Tuning a minibinder against Nocardia glucose-1-phosphate thymidylyltransferase

The target is glucose-1-phosphate thymidylyltransferase from Nocardia, possibly one domain of it: MRPSVVGNKHLIPVGGRPLADYGLELLMCCGIERLSAVVGPGDIDHFRRLFDCVAPEISVDYVVQPHPLGTADALQRCADSVEVPYVATLWGDNLFEFAPVETVRRFVADPAPCMITVAESGTPQHFSTVAIDGGGVTAITDKPAHPTTNTVCAGLMLFDADALFRSVHQVDQNARGEREAMDAVRGFLRAGELSFDRLTGRWFDAAVSPAFLREAELFALRRGFNHPPSESQETSSWTSPTRPRQFGSTSTRHGVAS

The starting binder has 92 residues: MTREEMAELFREFLRELREQGFEEGVDILEELFEEVMENPENPELRELFLFQLKAWKSFIKRYPELFDEEQAEYALEVLEELIKEFEEEEEE

Folding the sequences together gives this model.
């Protein structure tokens, strides 16, 4: 679940579909049945109409962030609506060639307090870079002016729910008065509680610039998004969201910022 | 349609979308339009603008529940005219 606060940039269409629809579809492919959507004031009606239209079977809790107080604040406001052991967070402007079903399966099979996903970027200065050495994350640096790696944090992250909400509660405001979820992620790194998984295929942050939007539009025409992983074209064992232990086989699961 | 008439039609369309709550998507589309009009010889800007017009047309057709019915019909007419205009220029 990636809370996204205020504004409707996630209603921007790519290939004729709003970004939020792609995000919802991705989470559904990963077996998520319940969504906490963090929205700004006045945005609830648009997102409710969209989600009721495209996925009426998904239970959505709408949580209003009244001001742009940061992504950690947005996550903290979801705490009361989350009663499952694991949470997925998704940045609503992210697009994925393949739905990351295997990443979610690996997380549920061997949970860590926090698992990030990483991708390769030709312009890492626009993102949080992720330094990896010896198979582990060693540093996460926000928008470095002089990146030392092309590996960046993508918008899908997985958490132990109790660990997440305890961590975001402790995040301090930055100079802009915002509390950022990446500071919680760095807290997990410092505690030795952070794992990562590498995304396969293409990854896009479509709302960052005209160049990124153009790339996403071309890819939408040629290929599209949220394809099953190559392995799951064989109808792999990751086909049922009702399997025990998967994101609250107790019937309440969480994911997603839109 | 003249270039001035097309621009006025497009700006009215954008205003309607903003009033319906699509402010950030509209801001992107408006900025791109102004860049295209200021740089008519740039094929990459024209291509992206055309992609966005087609994306919005498909969005409105596929998700009518997000739009007022009369405004959606108007928006589709405007988008069809703009797409036609830009495709004719691109075929040169």
């Amino acid at each position: 679940m990636r809370p996204s606060v205020v504004g409707n940039k996630h209603l921007i269409p790519v290939g004729g579909r709003p970004l939020a629809d792609y995000g919802l579809e991705l989470l559904m492919c990963c077996g998520i049945e319940r969504l906490s959507a963090v929205v700004g004031p006045g945005d609830i009606d648009h997102f409710r109409r969209l989600f009721d239209c495209v996925a009426p079977e998904i239970s959505v809790d709408y949580v209003v962030q009244p001001h742009p107080l940061g992504t950690a604040d947005a996550l903290q406001r979801c705490a009361d609506s989350v009663e499952v052991p694991y949470v997925a967070t998704l940045w609503g402007d992210n697009l994925f060639e393949f739905a990351p079903v295997e990443t979610v399966r690996r997380f549920v099979a061997d949970p860590a307090p926090c698992m990030i996903t990483v991708a390769e970027s030709g312009t890492p200065q626009h993102f949080s870079t992720v330094a990896i050495d010896g198979g582990g994350v060693t540093a996460i640096t926000d928008k470095p002016a002089h990146p030392t790696t092309n590996t960046v944090c993508a918008g899908l992250m997985l958490f132990d729910a109790d660990a997440l909400f305890r961590s975001v509660h402790q995040v301090d405001q930055n100079a802009r008065g915002e509390r950022e979820a990446m500071d919680a992620v760095r807290g997990f790194l410092r505690a030795g509680e952070l794992s990562f998984d590498r995304l396969t295929g293409r990854w896009f942050d479509a709302a960052v610039s005209p160049a990124f939007l153009r790339e996403a539009e071309l890819f939408a025409l040629r290929r599209g998004f949220n394809h099953p992983p190559s392995e799951s074209q064989e109808t792999s064992s990751w086909t049922s969201p009702t399997r025990p232990r998967q994101f609250g086989s107790t019937s309440t699961r969480h994911g997603v910022a839109s | 349609m003249t270039r001035e008439e097309m621009a006025e039609l497009f700006r009215e369309f954008l205003r309607e979308l903003r009033e319906q709550g699509f402010e950030e998507g509209v801001d992107i589309l408006e900025e791109l339009f102004e860049e295209v009009m200021e740089n008519p010889e740039n094929p990459e800007l024209r291509e992206l603008f055309l992609f966005q017009l087609k994306a919005w047309k498909s969005f409105i057709k596929r998700y009518p529940e997000l739009f007022d019915e009369e405004q959606a019909e108007y928006a589709l007419e405007v988008l069809e005219e703009l797409i036609k205009e830009f495709e004719e220029e691109e075929e040169e």

The site centres on a target loop running from Ile12 to Pro18. Target helices flank it, presenting Asn8, Asp21, His46, Arg49 and Leu50, along with a stretch from Pro210 to Leu221. The binder meets this surface with its third helix, the loop after it, and the region where its first two helices join.

All structures and outcomes here are computed, and none has been checked by experiment. Each variant is compared with the working design, the best so far, and its swaps carry forward only if it does better.

1. With E24D/Q52K/K54Q in place, predicted binding is far weaker than for the starting design. Binder Gln52 had hydrogen-bonded to the target's Pro13 backbone and Glu217, while binder Glu24 held target Asn8 and Lys9. Binder Lys54 had no steady partner. The variant has no reliable pose, and no single swap can be blamed.

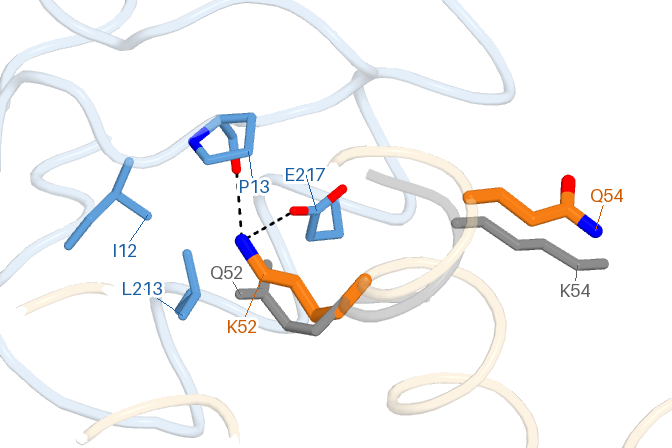
Q52K and K54Q near target Pro13, Leu213 and Glu217, with old side chains gray, new ones orange and target residues blue. Here and below, any dashes link polar atoms that lie close in one sampled model; a bond that most other predictions lack is treated as absent in the text.

2. Against the working design, the L66E variant loses heavily on predicted affinity. Binder Leu66 had rested on target Arg49 and Leu50, and without it the binder's placement becomes uncertain. Glutamate might seem a natural partner for arginine, but this spot probably needs nonpolar packing.

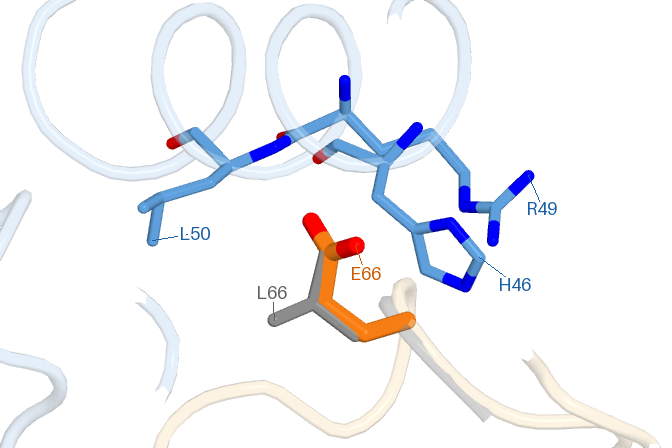
L66E laid onto the earlier pose, beside target His46, Arg49 and Leu50.

3. All told, the G21L variant is predicted to bind more weakly. The backbone hydrogen bond to target Asn8 survives, but bonds elsewhere to target His46 and Pro13 disappear. Glycine may let this binder loop adopt a shape that leucine resists.

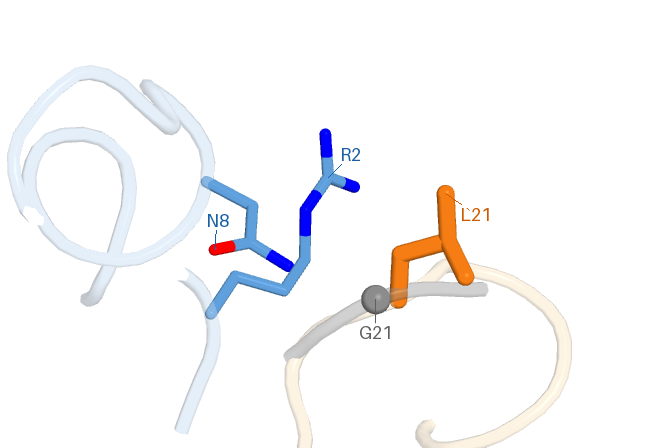
G21L near target Arg2 and Asn8, with the old binder laid onto the new pose.

4. With W56V, modelled binding weakens sharply. Binder Trp56 had lain against target Pro13, and the variant finds no dependable pose. Aromatic rings pair well with proline, and valine is probably too short to take over.

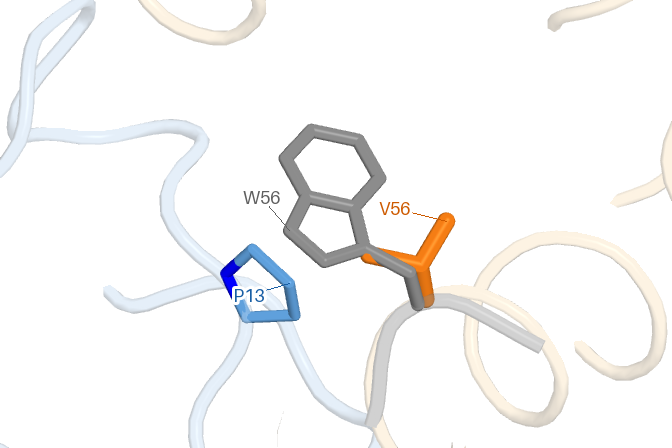
W56V beside target Pro13.

5. Introducing S58E is expected to raise binding. Serine and glutamate alike only graze target Gly16 from the binder's third helix, so the contacts do not explain the gain. S58E joins the working design.

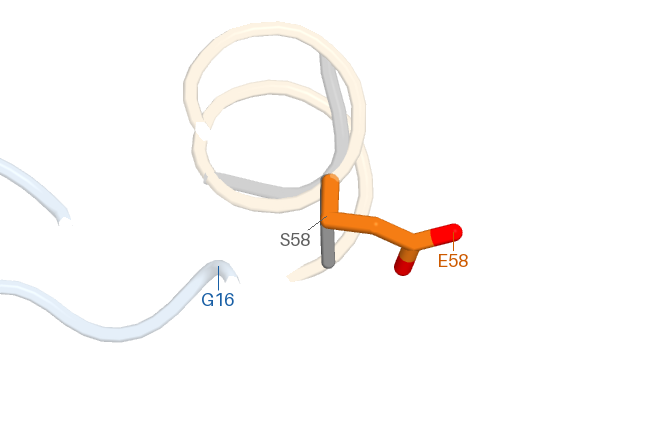
S58E beside target Gly16.

6. Here's the takeaway for R62S: predicted binding holds about steady. Binder Arg62 sits near the like charge of target Arg17, whereas serine has no lasting contact. Any relief from repulsion may be offset elsewhere, as the binder loses contacts with target Asn8 and Lys9 while picking up His10. The working design keeps its arginine.

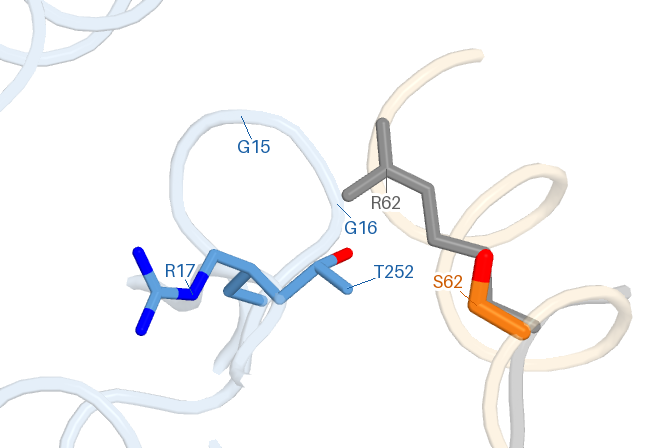
R62S near target Gly15, Gly16, Arg17 and Thr252.

7. With F51S/A55Y/Y63V in place, computed binding is far weaker, with no trustworthy pose. Binder Phe51 had covered target Glu217 and Leu218, and binder Ala55 had sat against target Pro13. Binder Tyr63 had nestled among target Arg17, Pro18, Leu50 and Val54, hydrogen-bonding to Asp21. Losing two rings could hurt, as could forcing one into alanine's space.

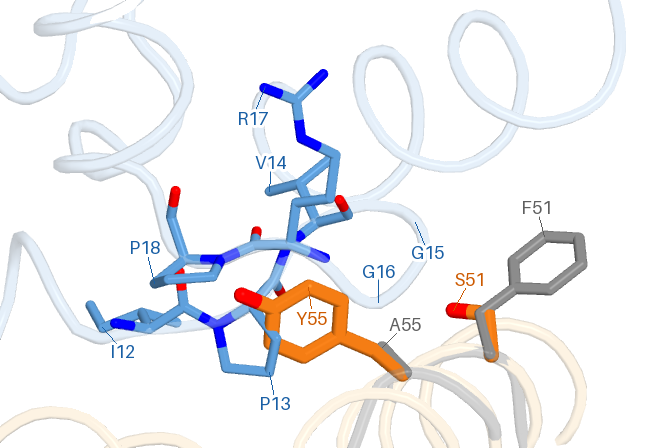
A55Y and F51S laid onto the earlier pose, along target Ile12 to Pro18.

8. Against the working design, the F51K/F59T/Y63A variant loses badly on predicted affinity. It strips away three aromatic side chains, including binder Phe59, which had spanned target Pro13 and Pro18. No convincing pose remains. Lost hydrophobic surface is a likely cause, though each swap's share is unknown.

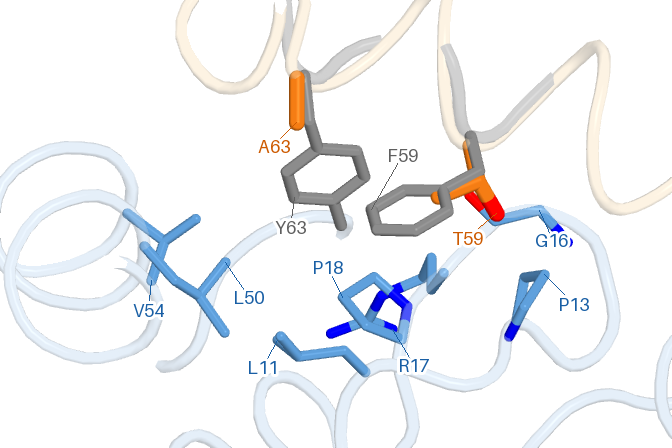
Y63A and F59T laid onto the earlier pose, near target Pro13, Pro18, Leu50 and Val54.

9. All told, the E24Q/I28F/F59S variant is modelled to bind far more weakly. Binder Glu24 had bonded to the backbone of target Asn8 and Lys9, and binder Ile28 had touched target Ile12. The ring between the target's two prolines is gone again, a plausible culprit, but three swaps and an uncertain pose leave that open.

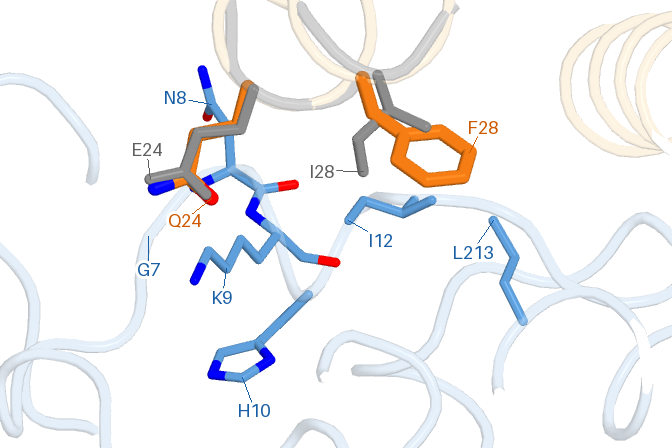
E24Q and I28F laid onto the earlier pose, near target Asn8, Lys9 and Ile12.

10. With G21H, predicted binding weakens. Histidine keeps the backbone bond to target Asn8 and even adds packing against target His46, so the contacts offer no explanation. As with leucine, the cost may lie in giving up glycine's backbone freedom.

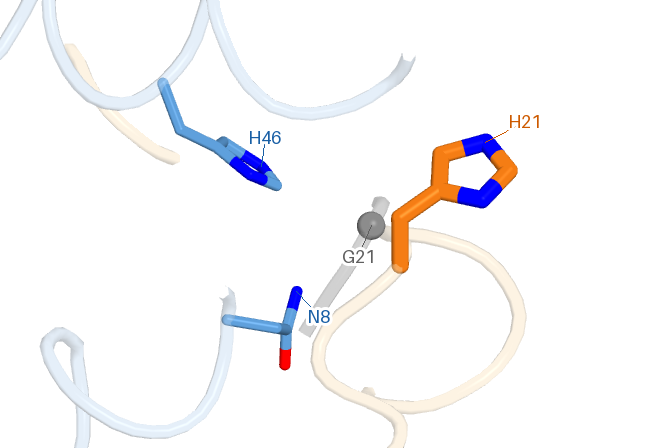
G21H near target Asn8 and His46.

11. Introducing F22A is expected to lower binding greatly. Binder Phe22 had pressed against target Leu11 and His46, whereas alanine scarcely reaches the leucine. Neighbouring hydrogen bonds to target Asn8, Lys9 and His46 also go, despite some new packing elsewhere. The ring probably both fills space and braces its loop.

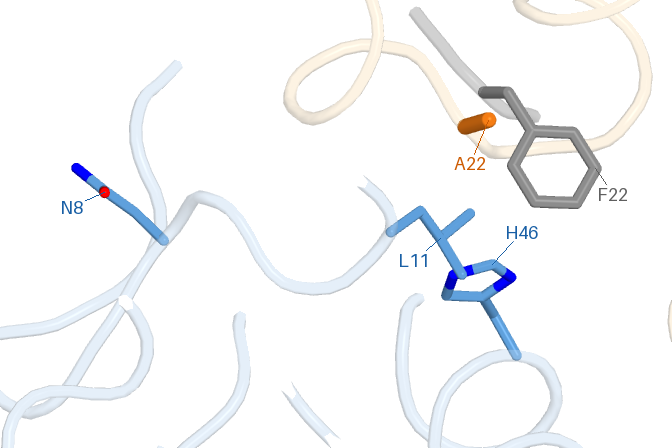
F22A near target Asn8, Leu11 and His46.

12. Here's the takeaway for A55S: computed binding improves. Serine keeps alanine's contact with target Pro13 and adds hydrogen bonds to the target's Glu217 and the backbone of its Gly15 and Gly16. A hydroxyl seems small enough to fit here while satisfying nearby polar groups. A55S is carried forward.

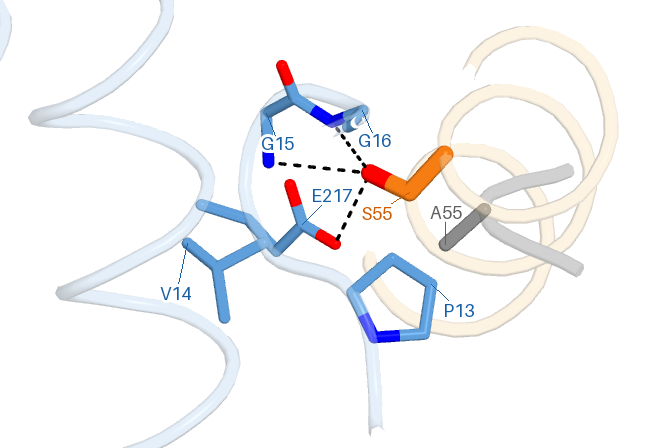
A55S beside target Pro13 to Gly16 and Glu217.

13. With Q52F/S55A/Y63Q in place, predicted binding falls far below that of the working design, and the pose is unreliable. The swaps remove the hydrogen-bonding groups of binder Gln52 and Ser55, both partners of target Glu217, along with the ring of binder Tyr63. Reverting the serine undoes the previous gain, but the other two effects cannot be separated.

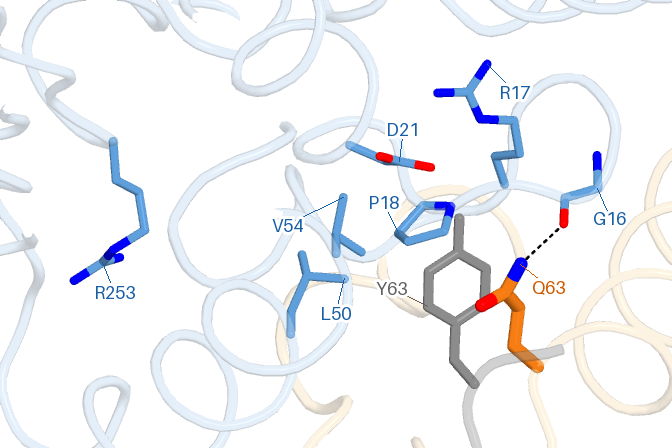
Y63Q near target Arg17, Pro18, Asp21, Leu50 and Val54.

14. Against the working design, the Q52N variant loses on modelled affinity by a wide margin. Binder Gln52 had bridged the target's Pro13 backbone and Glu217 while leaning on its Leu213. Asparagine offers the same amide one carbon shorter and only brushes the latter two residues, suggesting that reach is critical.

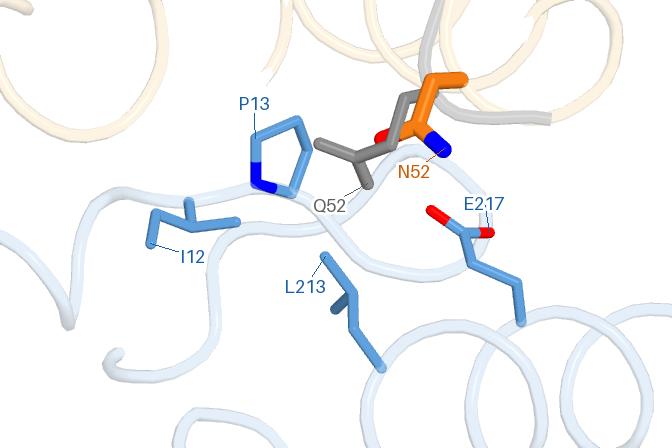
Q52N near target Pro13, Leu213 and Glu217.

15. All told, the E24D/L48V/K61M variant is predicted to bind about the same, and is not kept. Binder Asp24 still meets target Asn8 and Lys9 but loses the bond to the lysine's backbone. Binder Val48 retains target Leu213 and Arg214, while target Pro210 passes to binder Leu32. Binder position 61 has no steady contact either way. This tolerance makes E24D a less likely cause of the loss in variant 1.

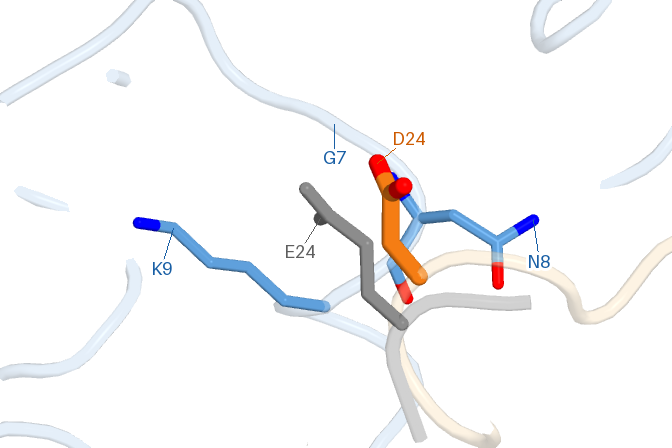
E24D beside target Gly7, Asn8 and Lys9.

16. With E31M/F51L/E65F, predicted binding improves. Met31, on the binder's second helix, reaches target Pro210, where glutamate had no steady contact. Binder Leu51 preserves the packing on target Glu217, Leu218 and Leu221. Binder Phe65 keeps the contact with target Cys53 and adds packing and a backbone hydrogen bond to target Arg49. Extra nonpolar contact at the edges may explain the gain, though no swap is isolated. All three carry forward.

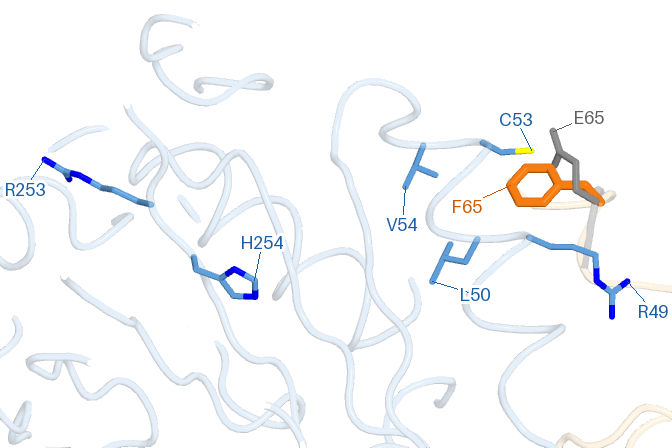
E65F near target Arg49, Leu50, Cys53 and Val54.

17. Introducing F65Y is expected to leave binding about where it was. Tyrosine makes the same contacts with target Arg49 and Cys53, and its hydroxyl finds no evident partner. The binder keeps Phe65.

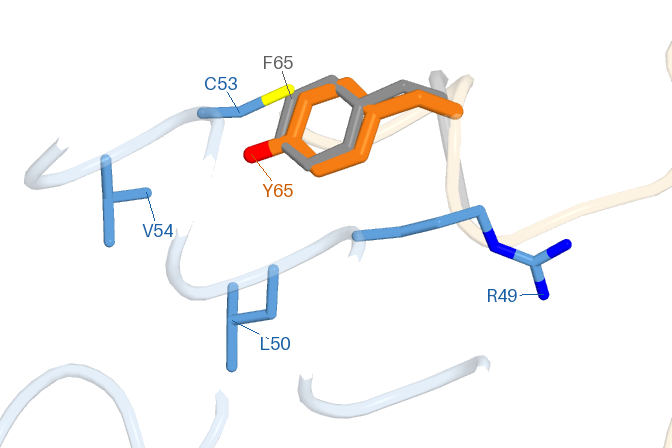
F65Y near target Arg49, Leu50, Cys53 and Val54.

The best design overall is variant 16, which carries E31M/F51L/A55S/S58E/E65F. Its interface is confidently modelled, and it is predicted to bind far better than the start.

Its sequence is: MTREEMAELFREFLRELREQGFEEGVDILEMLFEEVMENPENPELRELFLLQLKSWKEFIKRYPFLFDEEQAEYALEVLEELIKEFEEEEEE

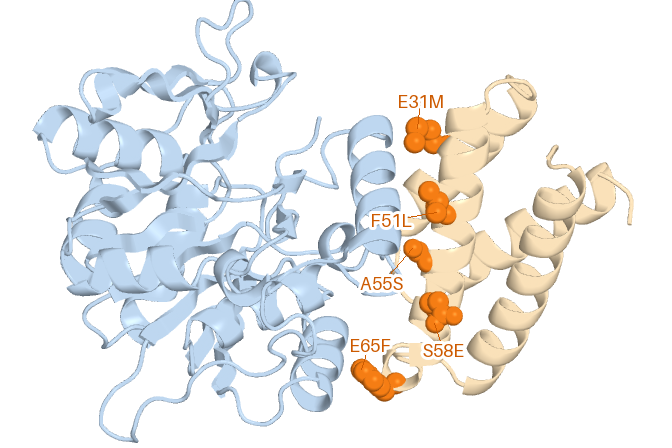
The whole final complex, with the target pale blue, the binder pale orange and side chains that differ from the start as orange spheres.

So what does this target want? The predictions favor a binder that surrounds the target's Pro13 loop with rings and well-placed hydrogen bonds. On the binder, that means a large aromatic at Trp56, glutamine's full reach at position 52 and a small hydroxyl at position 55. On the flank, they favor binder Phe22 and Leu66 for hydrophobic packing, with glycine at 21. Binder Phe59 and Tyr63 also look important, although they were changed only alongside other residues.

At the edges, the predictions favor the binder's nonpolar Met31, Leu51 and Phe65 as a set, with tyrosine equally acceptable at 65, and glutamate at 58 for unclear reasons. They tolerate shorter side chains at binder positions 24, 48 and 62. They argue against trimming the aromatic anchors, shortening Gln52, putting an acid in place of Leu66 or adding bulk at Gly21.